# Redesigning a helical minibinder against a Sphingobacterium IPExxxVDY family protein

The starting design was a 77-residue minibinder with an arginine-rich tail and two helices, both lying against an IPExxxVDY family protein from Sphingobacterium, or possibly one domain of it. All structures and binding outcomes here are computed predictions, with no affinity measurements behind them.

Target: MNNYKIFCLDNSELAQYEAYSKGYRSDIYVLLNGEYYHLYFYNIIRLRQDFDCEFKDYGYFSVEPNLILVKEVKLDFIEKTVQMLISDSYFDRIRPVQIPSHHVEQLQDLI

Starting binder: RRRRRRRRFDDRDDLREYIEELEDQLDATKILIEQLERILEEDEDDEDAIEMLEELEANYKILERQYHAGKEILRNS

The two are predicted to dock like this:
């Protein structure tokens, strides 16, 4: 039931600082029940920037299901949020991804 | 010969696909609103979250109007 792991492609301190500073991180993968799920983490400021850009261009904003909102793009908030998404059965509502074998070898434990 | 029937069916299929895409976007927007509401439960005075919530709710109404318009066209076709 709680058999999951969280991975990333770059767990360096520099990558963590850049994600926090930019307000987004797109290299997070959750392994749950044998399936990989790709998540995009945004803070509110970055979401607002993307919203304004698309709304100006198209008159509306298209939300992708794997867009996950956090207060800060930091490892503890990411982990807490993934745990909450699992408890809410969120992953039943999105599609898993296929990861090429060379990317699987590059995956790093988030914590 | 059978090409005429297929083209009419394809036109209705295109509209059904569009409506399904709108339905998916409405669902995804609702989930994002729920995520934002959870942030506000932890920090009720987060003004950035309050403003984003208002914008997303307005966006949901835009998509909802498009969805209902598409459904009406489908009923009348």
């Amino acid at each position: 039931m709680n058999n999951y792991k969280i991975f990333c492609l770059d767990n360096s301190e520099l990558a963590q600082y850049e994600a926090y500073s930019k307000g987004y991180r797109s290299d997070i993968y959750v392994l749950l029940n044998g399936e990989y799920y790709h998540l995009y983490f945004y803070n509110i400021i970055r979401l607002r920037q993307d919203f304004d850009c698309e709304f100006k261009d198209y008159g509306y904003f298209s939300v992708e299901p794997n867009l996950i909102l956090v207060k800060e793009v930091k490892l503890d908030f990411i982990e807490k949020t993934v745990q909450m998404l699992i408890s809410d059965s969120y992953f039943d509502r999105i599609r898993p991804v296929q990861i090429p074998s060379h990317h699987v070898e590059q995956l790093q434990d988030l914590i | 010969r059978r090409r005429r029937r297929r083209r009419r069916f394809d036109d209705r299929d295109d509209l059904r696909e569009y409506i399904e895409e709108l339905e998916d976007q409405l669902d995804a927007t609702k989930i994002l609103i729920e995520q934002l509401e959870r942030i506000l439960e932890e920090d009720e005075d987060d003004e950035d979250a309050i403003e984003m919530l208002e914008e997303l709710e307005a966006n949901y109404k835009i998509l909802e109007r498009q969805y209902h318009a598409g459904k009406e066209i489908l009923r009348n076709s």

The binder's first helix set Ala28, Leu32, Leu36 and Ile39 against a hydrophobic patch formed by target Ile44, Leu47, Val63 and Leu69. The second ran Met52, Glu55, Leu56, Asn59, Ile62 and Leu63 along an aromatic ridge of target Phe51, Phe55, Tyr60 and Phe61. Each mutant was built on, and compared with, the best design so far, called the reference. Substitutions always refer to the binder.

## Met52Leu and Ile62Asn

In the second helix, Met52 lay against target Leu47, Arg48 and Phe51, and Ile62 against target Phe55. Carrying Met52Leu and Ile62Asn, the binder was predicted to bind less well than the reference. Leu52 kept the same partners, but Asn62 left Phe55, and binder Asn59 lost its hydrogen bond to the target backbone. A polar amide was probably poor cover for an aromatic ring, though the leucine may also have contributed.

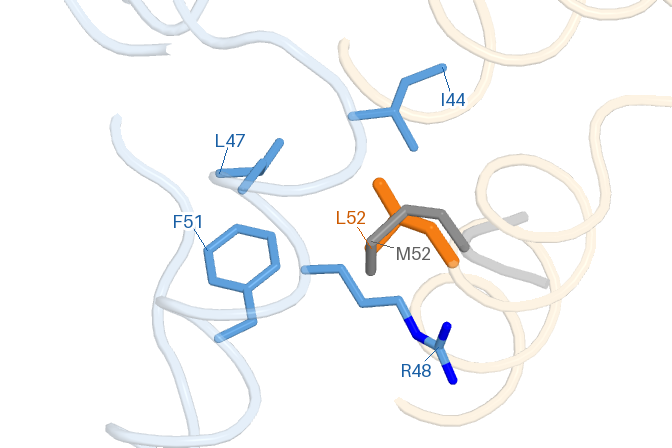
Met52Leu beside target Leu47, Arg48 and Phe51, with the old side chain gray, the new one orange and target residues blue. Here and below, any dashes link polar atoms that lie close in one sampled model; the description keeps to bonds found in a majority of the models.

## Leu32Trp, Asp46Glu and Glu51Lys

Leu32 sat among target Leu47, Val63 and Leu69, while Asp46 and Glu51 formed salt bridges to target Lys71 and Arg48, respectively. Against this triple mutant, the predicted advantage went to the reference by a wide margin. The mutant could not be placed reliably. Tryptophan may have overfilled the patch, and Lys51 would have faced a like charge in Arg48.

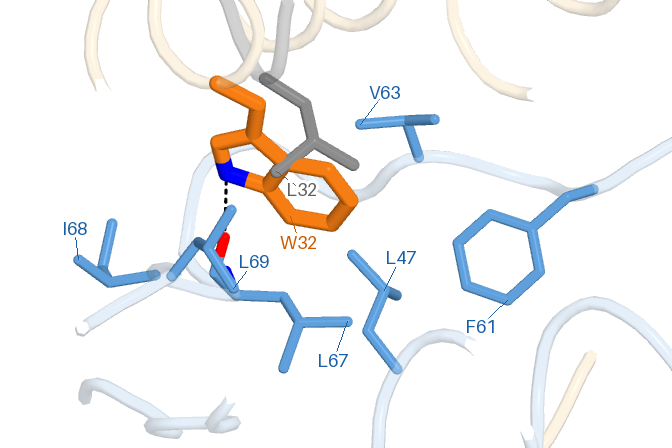
Leu32Trp with target Leu47, Val63, Leu67 and Leu69.

## Asp24Val, Ala58Phe and Gln66Lys

Asp24 in the first helix and Ala58 and Gln66 in the second had no consistent target contacts. Given these substitutions, the mutant was expected to surpass the reference in binding. Phe58 reached target Phe55, Lys66 lay against target Tyr60, and Val24 grazed target Pro65. Covering more nonpolar surface probably helped, although no single substitution could be credited. This mutant became the reference.

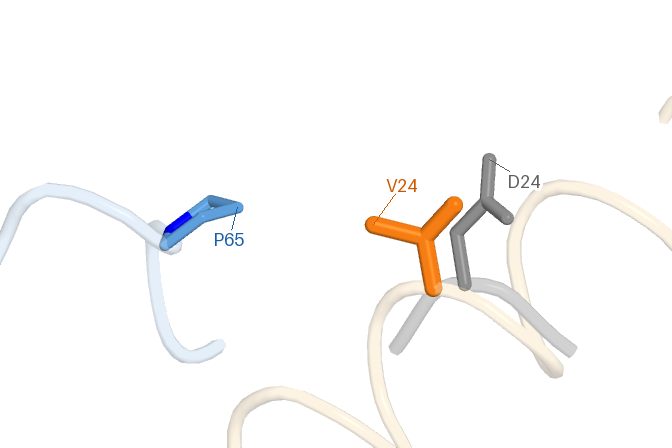
Asp24Val near target Pro65.

## Asp48Ile, Glu55Ala and Leu56Arg

Asp48 brushed target Ile44 and Ile45. Glu55 paired with target Arg48 and, like Leu56, touched target Phe51. After these substitutions, the modelled interface was plausibly far less stable. No dependable binding mode emerged. Shortening one side chain and charging its neighbor may have stripped Phe51 of its nonpolar cover.

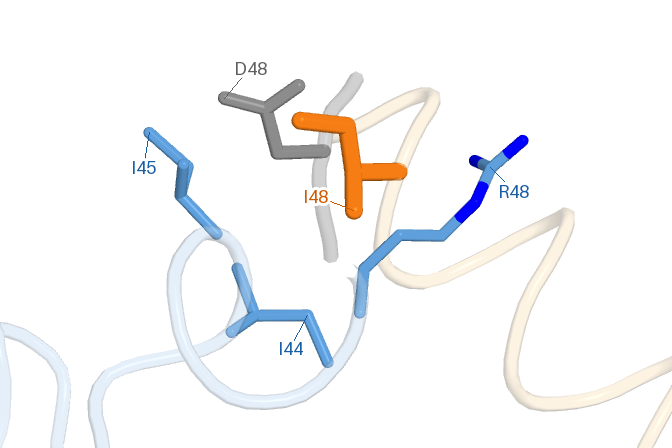
Asp48Ile with target Ile44, Ile45 and Arg48.

## Ile39Arg, Glu42Leu and Ile62Thr

Ile39 touched target Ile44, Leu69, Val70 and Lys71, Glu42 paired with target Lys80, and Ile62 covered target Phe55. With all three replaced, predicted binding was severely impaired. The complex was too uncertain to read, but arginine near Lys71, a missing salt bridge and a smaller residue at Phe55 were all possible liabilities.

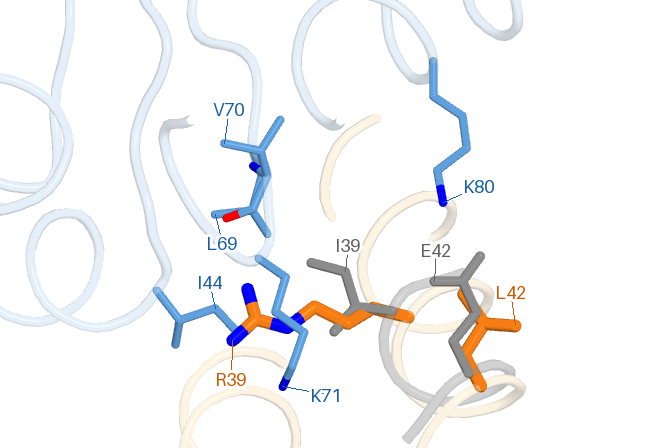
Ile39Arg and Glu42Leu, overlaid on the reference pose, with target Ile44, Leu69, Lys71 and Lys80.

## Gln25Asp and Ala49Ser

Gln25 rested on target Ser62, and Ala49 just reached target Ile44. The predicted comparison between this mutant and the reference was a tie. Asp25 hydrogen-bonded to Ser62 and Ser49 stayed marginal, while binder Leu36 and Ile39 slipped off Ile44. Both substituted sites seemed peripheral enough to accept small polar groups. The reference was kept.

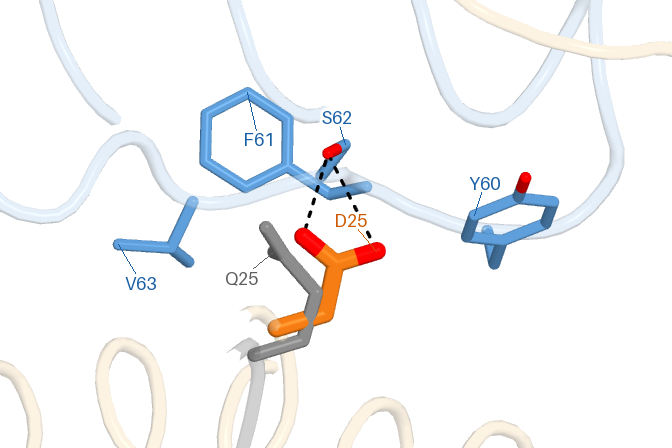
Gln25Asp beside target Ser62 and Val63.

## Arg1Leu and Asn59Met

Arg1, in the tail, had no regular partner. Asn59 touched target Phe51 and Phe61 and hydrogen-bonded to the latter's backbone. Given Arg1Leu and Asn59Met, the mutant was expected to fall far short of the reference. Leu1 stayed unengaged. Met59 touched both rings but lacked the hydrogen bond, and binder Ile62, Leu63 and Lys66 all lost their target contacts. The asparagine's amide may have been holding that end of the helix in register.

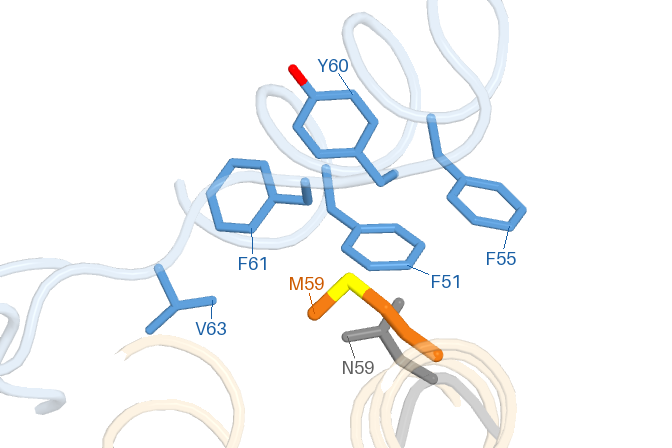
Asn59Met among target Phe51, Phe55, Tyr60 and Phe61.

## Ile31Phe, Ile39Glu and Asp43Leu

Ile31 met target Tyr90 and Arg93, Ile39 bordered the hydrophobic patch, and Asp43 paired with target Lys71. The modelled interface after these substitutions was plausibly less stable. Phe31 traded Arg93 for target Leu85, Glu39 and Leu43 only skimmed Lys71, and binder Gln35 came away from target Leu69. Placing a carboxylate beside that nonpolar patch was one likely cost.

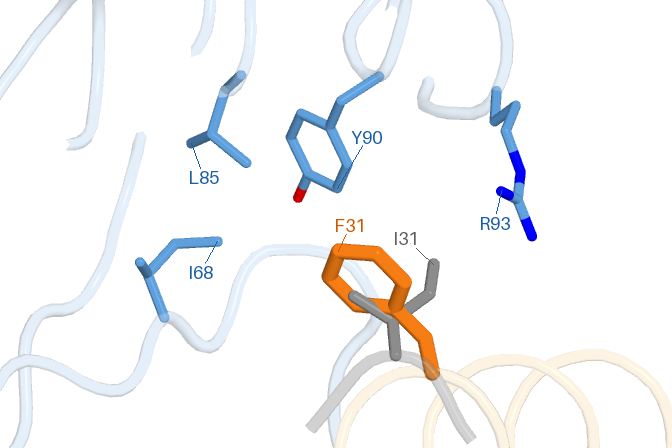
Ile31Phe with target Leu85, Tyr90 and Arg93.

## Arg1Leu, Leu36Ala and Leu56Tyr

Arg1 had no fixed contact, Leu36 covered target Ile44 and Leu69, and Leu56 met target Phe51. Carrying these substitutions, the binder was predicted to be much weaker than the reference. Its position on the target was unresolved. Alanine may have left a cavity under the first helix, while tyrosine may have crowded Phe51.

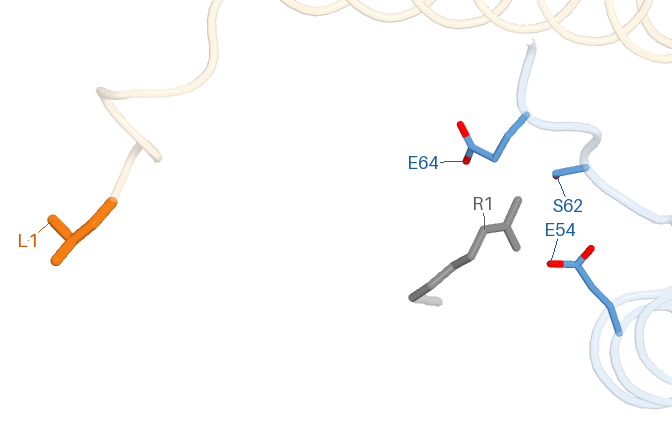
Arg1Leu, overlaid on the reference pose, near target Glu54, Ser62 and Glu64.

## Arg4Tyr, Phe58His and Asn59His

Arg4 paired with target Glu54 and lay along target Tyr58 and Tyr60. Phe58 covered target Phe55, and Asn59 held the backbone of target Phe61. Between this mutant and the reference, the computed advantage lay with the reference. Tyr4 and His58 found no lasting partners, and His59 moved to Phe55 without the backbone bond. Binder Ile31 also shifted from target Tyr90 and Arg93 to Pro65, suggesting that the lost anchors let the binder slide.

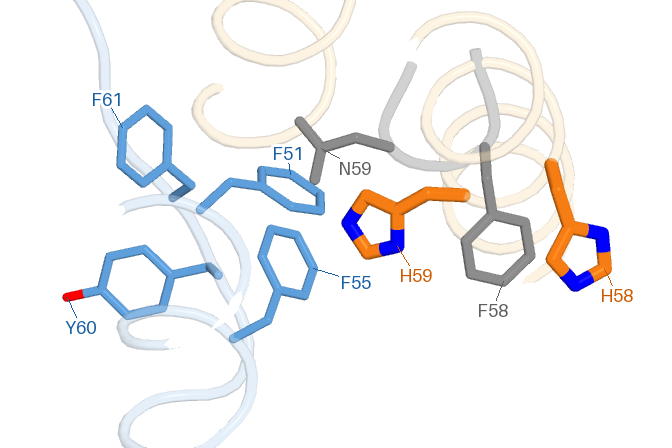
Asn59His and Phe58His with target Phe51, Phe55, Tyr60 and Phe61.

## Leu32Phe and Leu36Lys

These leucines, a helical turn apart, together covered target Ile44, Leu47, Val63, Leu67 and Leu69. Given both substitutions, the mutant was expected to bind far less well than the reference. No convincing complex formed in the model. Extra bulk at position 32, a buried charge at 36, or both could have spoiled the fit.

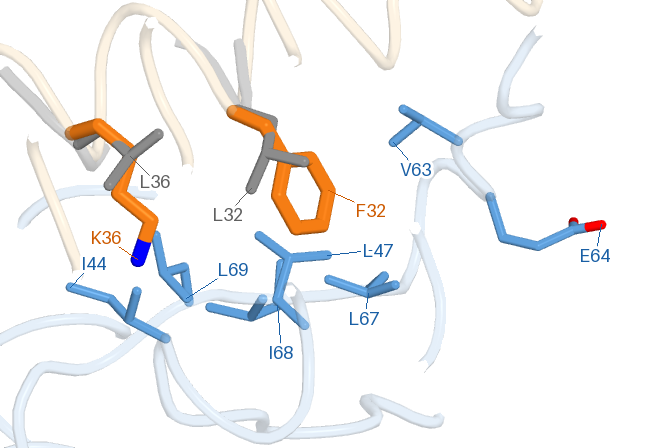
Leu32Phe and Leu36Lys, overlaid on the reference pose, with target Ile44, Leu47, Val63 and Leu69.

## Gln25Ala and Met52Arg

Gln25 touched target Ser62, and Met52 lay among target Leu47, Arg48 and Phe51. The interface after these substitutions was predicted to be much less stable. The mutant had no well-defined placement. Since position 25 had already tolerated a change, the likelier cause was Arg52, a positive charge in a largely nonpolar site beside Arg48.

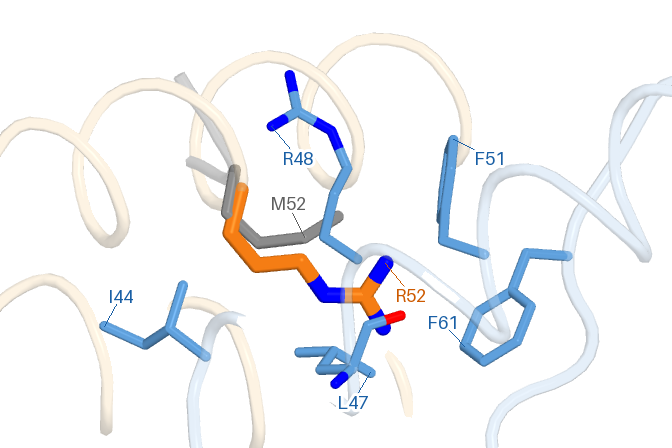
Met52Arg, overlaid on the reference pose, with target Leu47, Arg48 and Phe51.

## Ala28Asn, Leu32Ile and Leu56Tyr

Ala28 fitted against target Val63 and Pro65, Leu32 occupied the hydrophobic patch, and Leu56 touched target Phe51. With these substitutions, the binder's predicted binding was badly impaired. Its pose remained uncertain. Asparagine may have been too large for position 28, and isoleucine's branching may have fitted poorly, but Tyr56 had also appeared in an earlier mutant with this outcome.

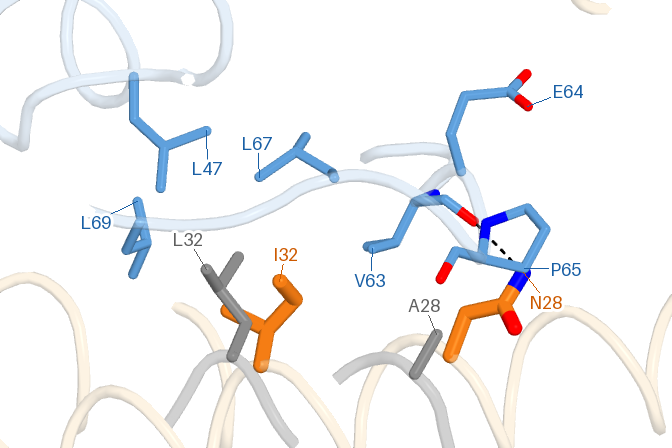
Leu32Ile and Ala28Asn with target Leu47, Val63, Pro65 and Leu69.

## Gln35Arg, Ile39Val and Asp43Thr

Gln35 hydrogen-bonded to the backbone of target Leu69, Ile39 touched that same strand, and Asp43 paired with target Lys71. In predicted binding, this mutant and the reference came out level. Arg35 made only glancing contacts, Val39 and Thr43 had no stable ones, and binder Asp46 also let go of Lys71. The contacts did not explain the tie, though it suggested that this edge was dispensable. The reference stayed.

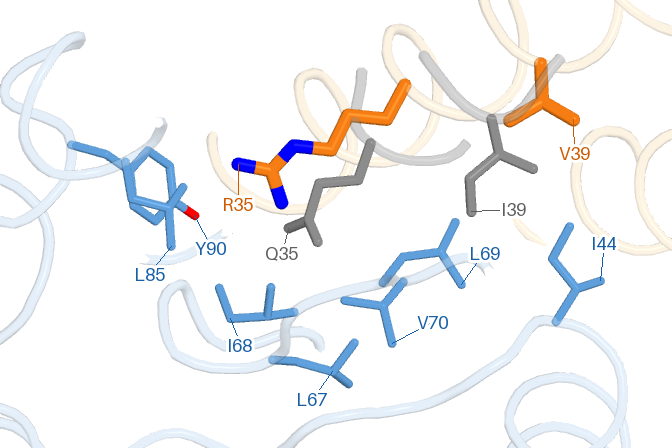
Gln35Arg and Ile39Val with target Ile44, Ile68, Leu69 and Tyr90.

## Asp43Glu and Met52Gln

Asp43 formed its salt bridge to target Lys71, and Met52 contacted target Leu47, Arg48 and Phe51. Given these substitutions, the mutant was expected to trail the reference by a long way. It could not be positioned with any certainty. Because the Asp43 bridge had seemed expendable, suspicion fell on Gln52, similar to methionine in length but polar at its tip.

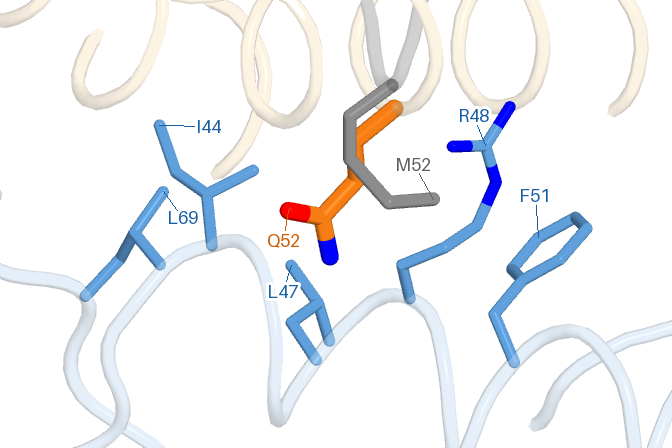
Met52Gln, overlaid on the reference pose, with target Leu47, Arg48 and Phe51.

## Arg2Pro and Glu55Leu

Arg2 paired with target Glu54. Glu55 touched target Phe51 and paired with target Arg48, but sat close to the like charge of target Asp52. The modelled interface after both substitutions was plausibly more stable. Pro2 made no persistent contact, while Leu55 lay against Phe51 and Arg48. Nonpolar cover and relief from repulsion probably outweighed the lost salt bridges, although the proline's share was unknown. This mutant became the reference.

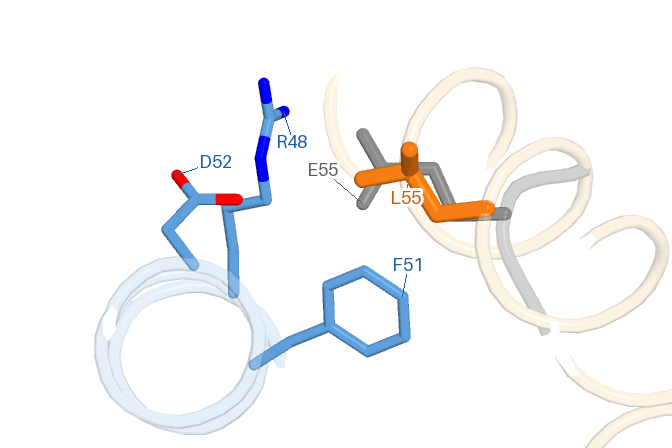
Glu55Leu with target Arg48, Phe51 and Asp52.

## Gln25Asn and Leu56Met

Gln25 now hydrogen-bonded to target Ser62, and Leu56 still touched target Phe51. Carrying Gln25Asn and Leu56Met, the binder was essentially unchanged in predicted binding. Asn25 bonded to the backbone of target Val63, and Met56 kept Phe51, though binder Leu36 and Ile39 left target Ile44. Both substitutions apparently preserved enough of the original chemistry. The reference was retained.

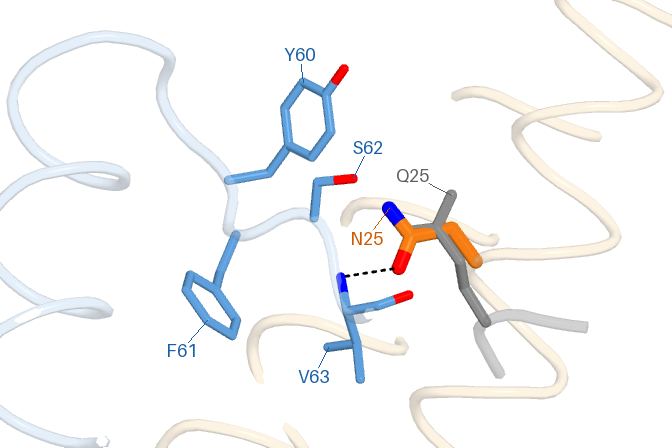
Gln25Asn beside target Ser62 and Val63.

## The final design and what the target favors

The best design carried Arg2Pro, Asp24Val, Glu55Leu, Ala58Phe and Gln66Lys. It was predicted to bind far better than the starting design, with a confidently modelled interface.

Final binder: RPRRRRRRFDDRDDLREYIEELEVQLDATKILIEQLERILEEDEDDEDAIEMLELLEFNYKILERKYHAGKEILRNS

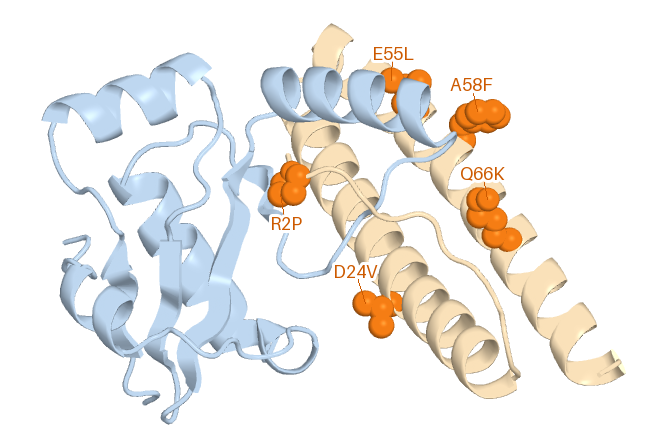
The final complex, with the target pale blue, the binder pale orange and side chains that differ from the start as orange spheres.

Every mutant combined substitutions, so preferences at single positions remain inferences. On the first helix, the predictions favored a small residue at 28 and leucines at 32 and 36 over the patch around target Leu47, Val63 and Leu69. On the second, they favored Met52, Leu55 and leucine or methionine at 56 around target Phe51, with Phe58 and Ile62 covering target Phe55 and Lys66 reaching target Tyr60. Within this nonpolar face they favored asparagine at 59, whose amide could bond to the backbone of target Phe61.

The rim appeared more forgiving: position 25 accepted several polar residues, and the salt bridges to target Lys71 could be lost. The predictions argued against aromatic bulk at 32 or 56, polar groups at 52 or 62, charges at 36, 39 or 56, and probably an acid at 55, next to target Asp52.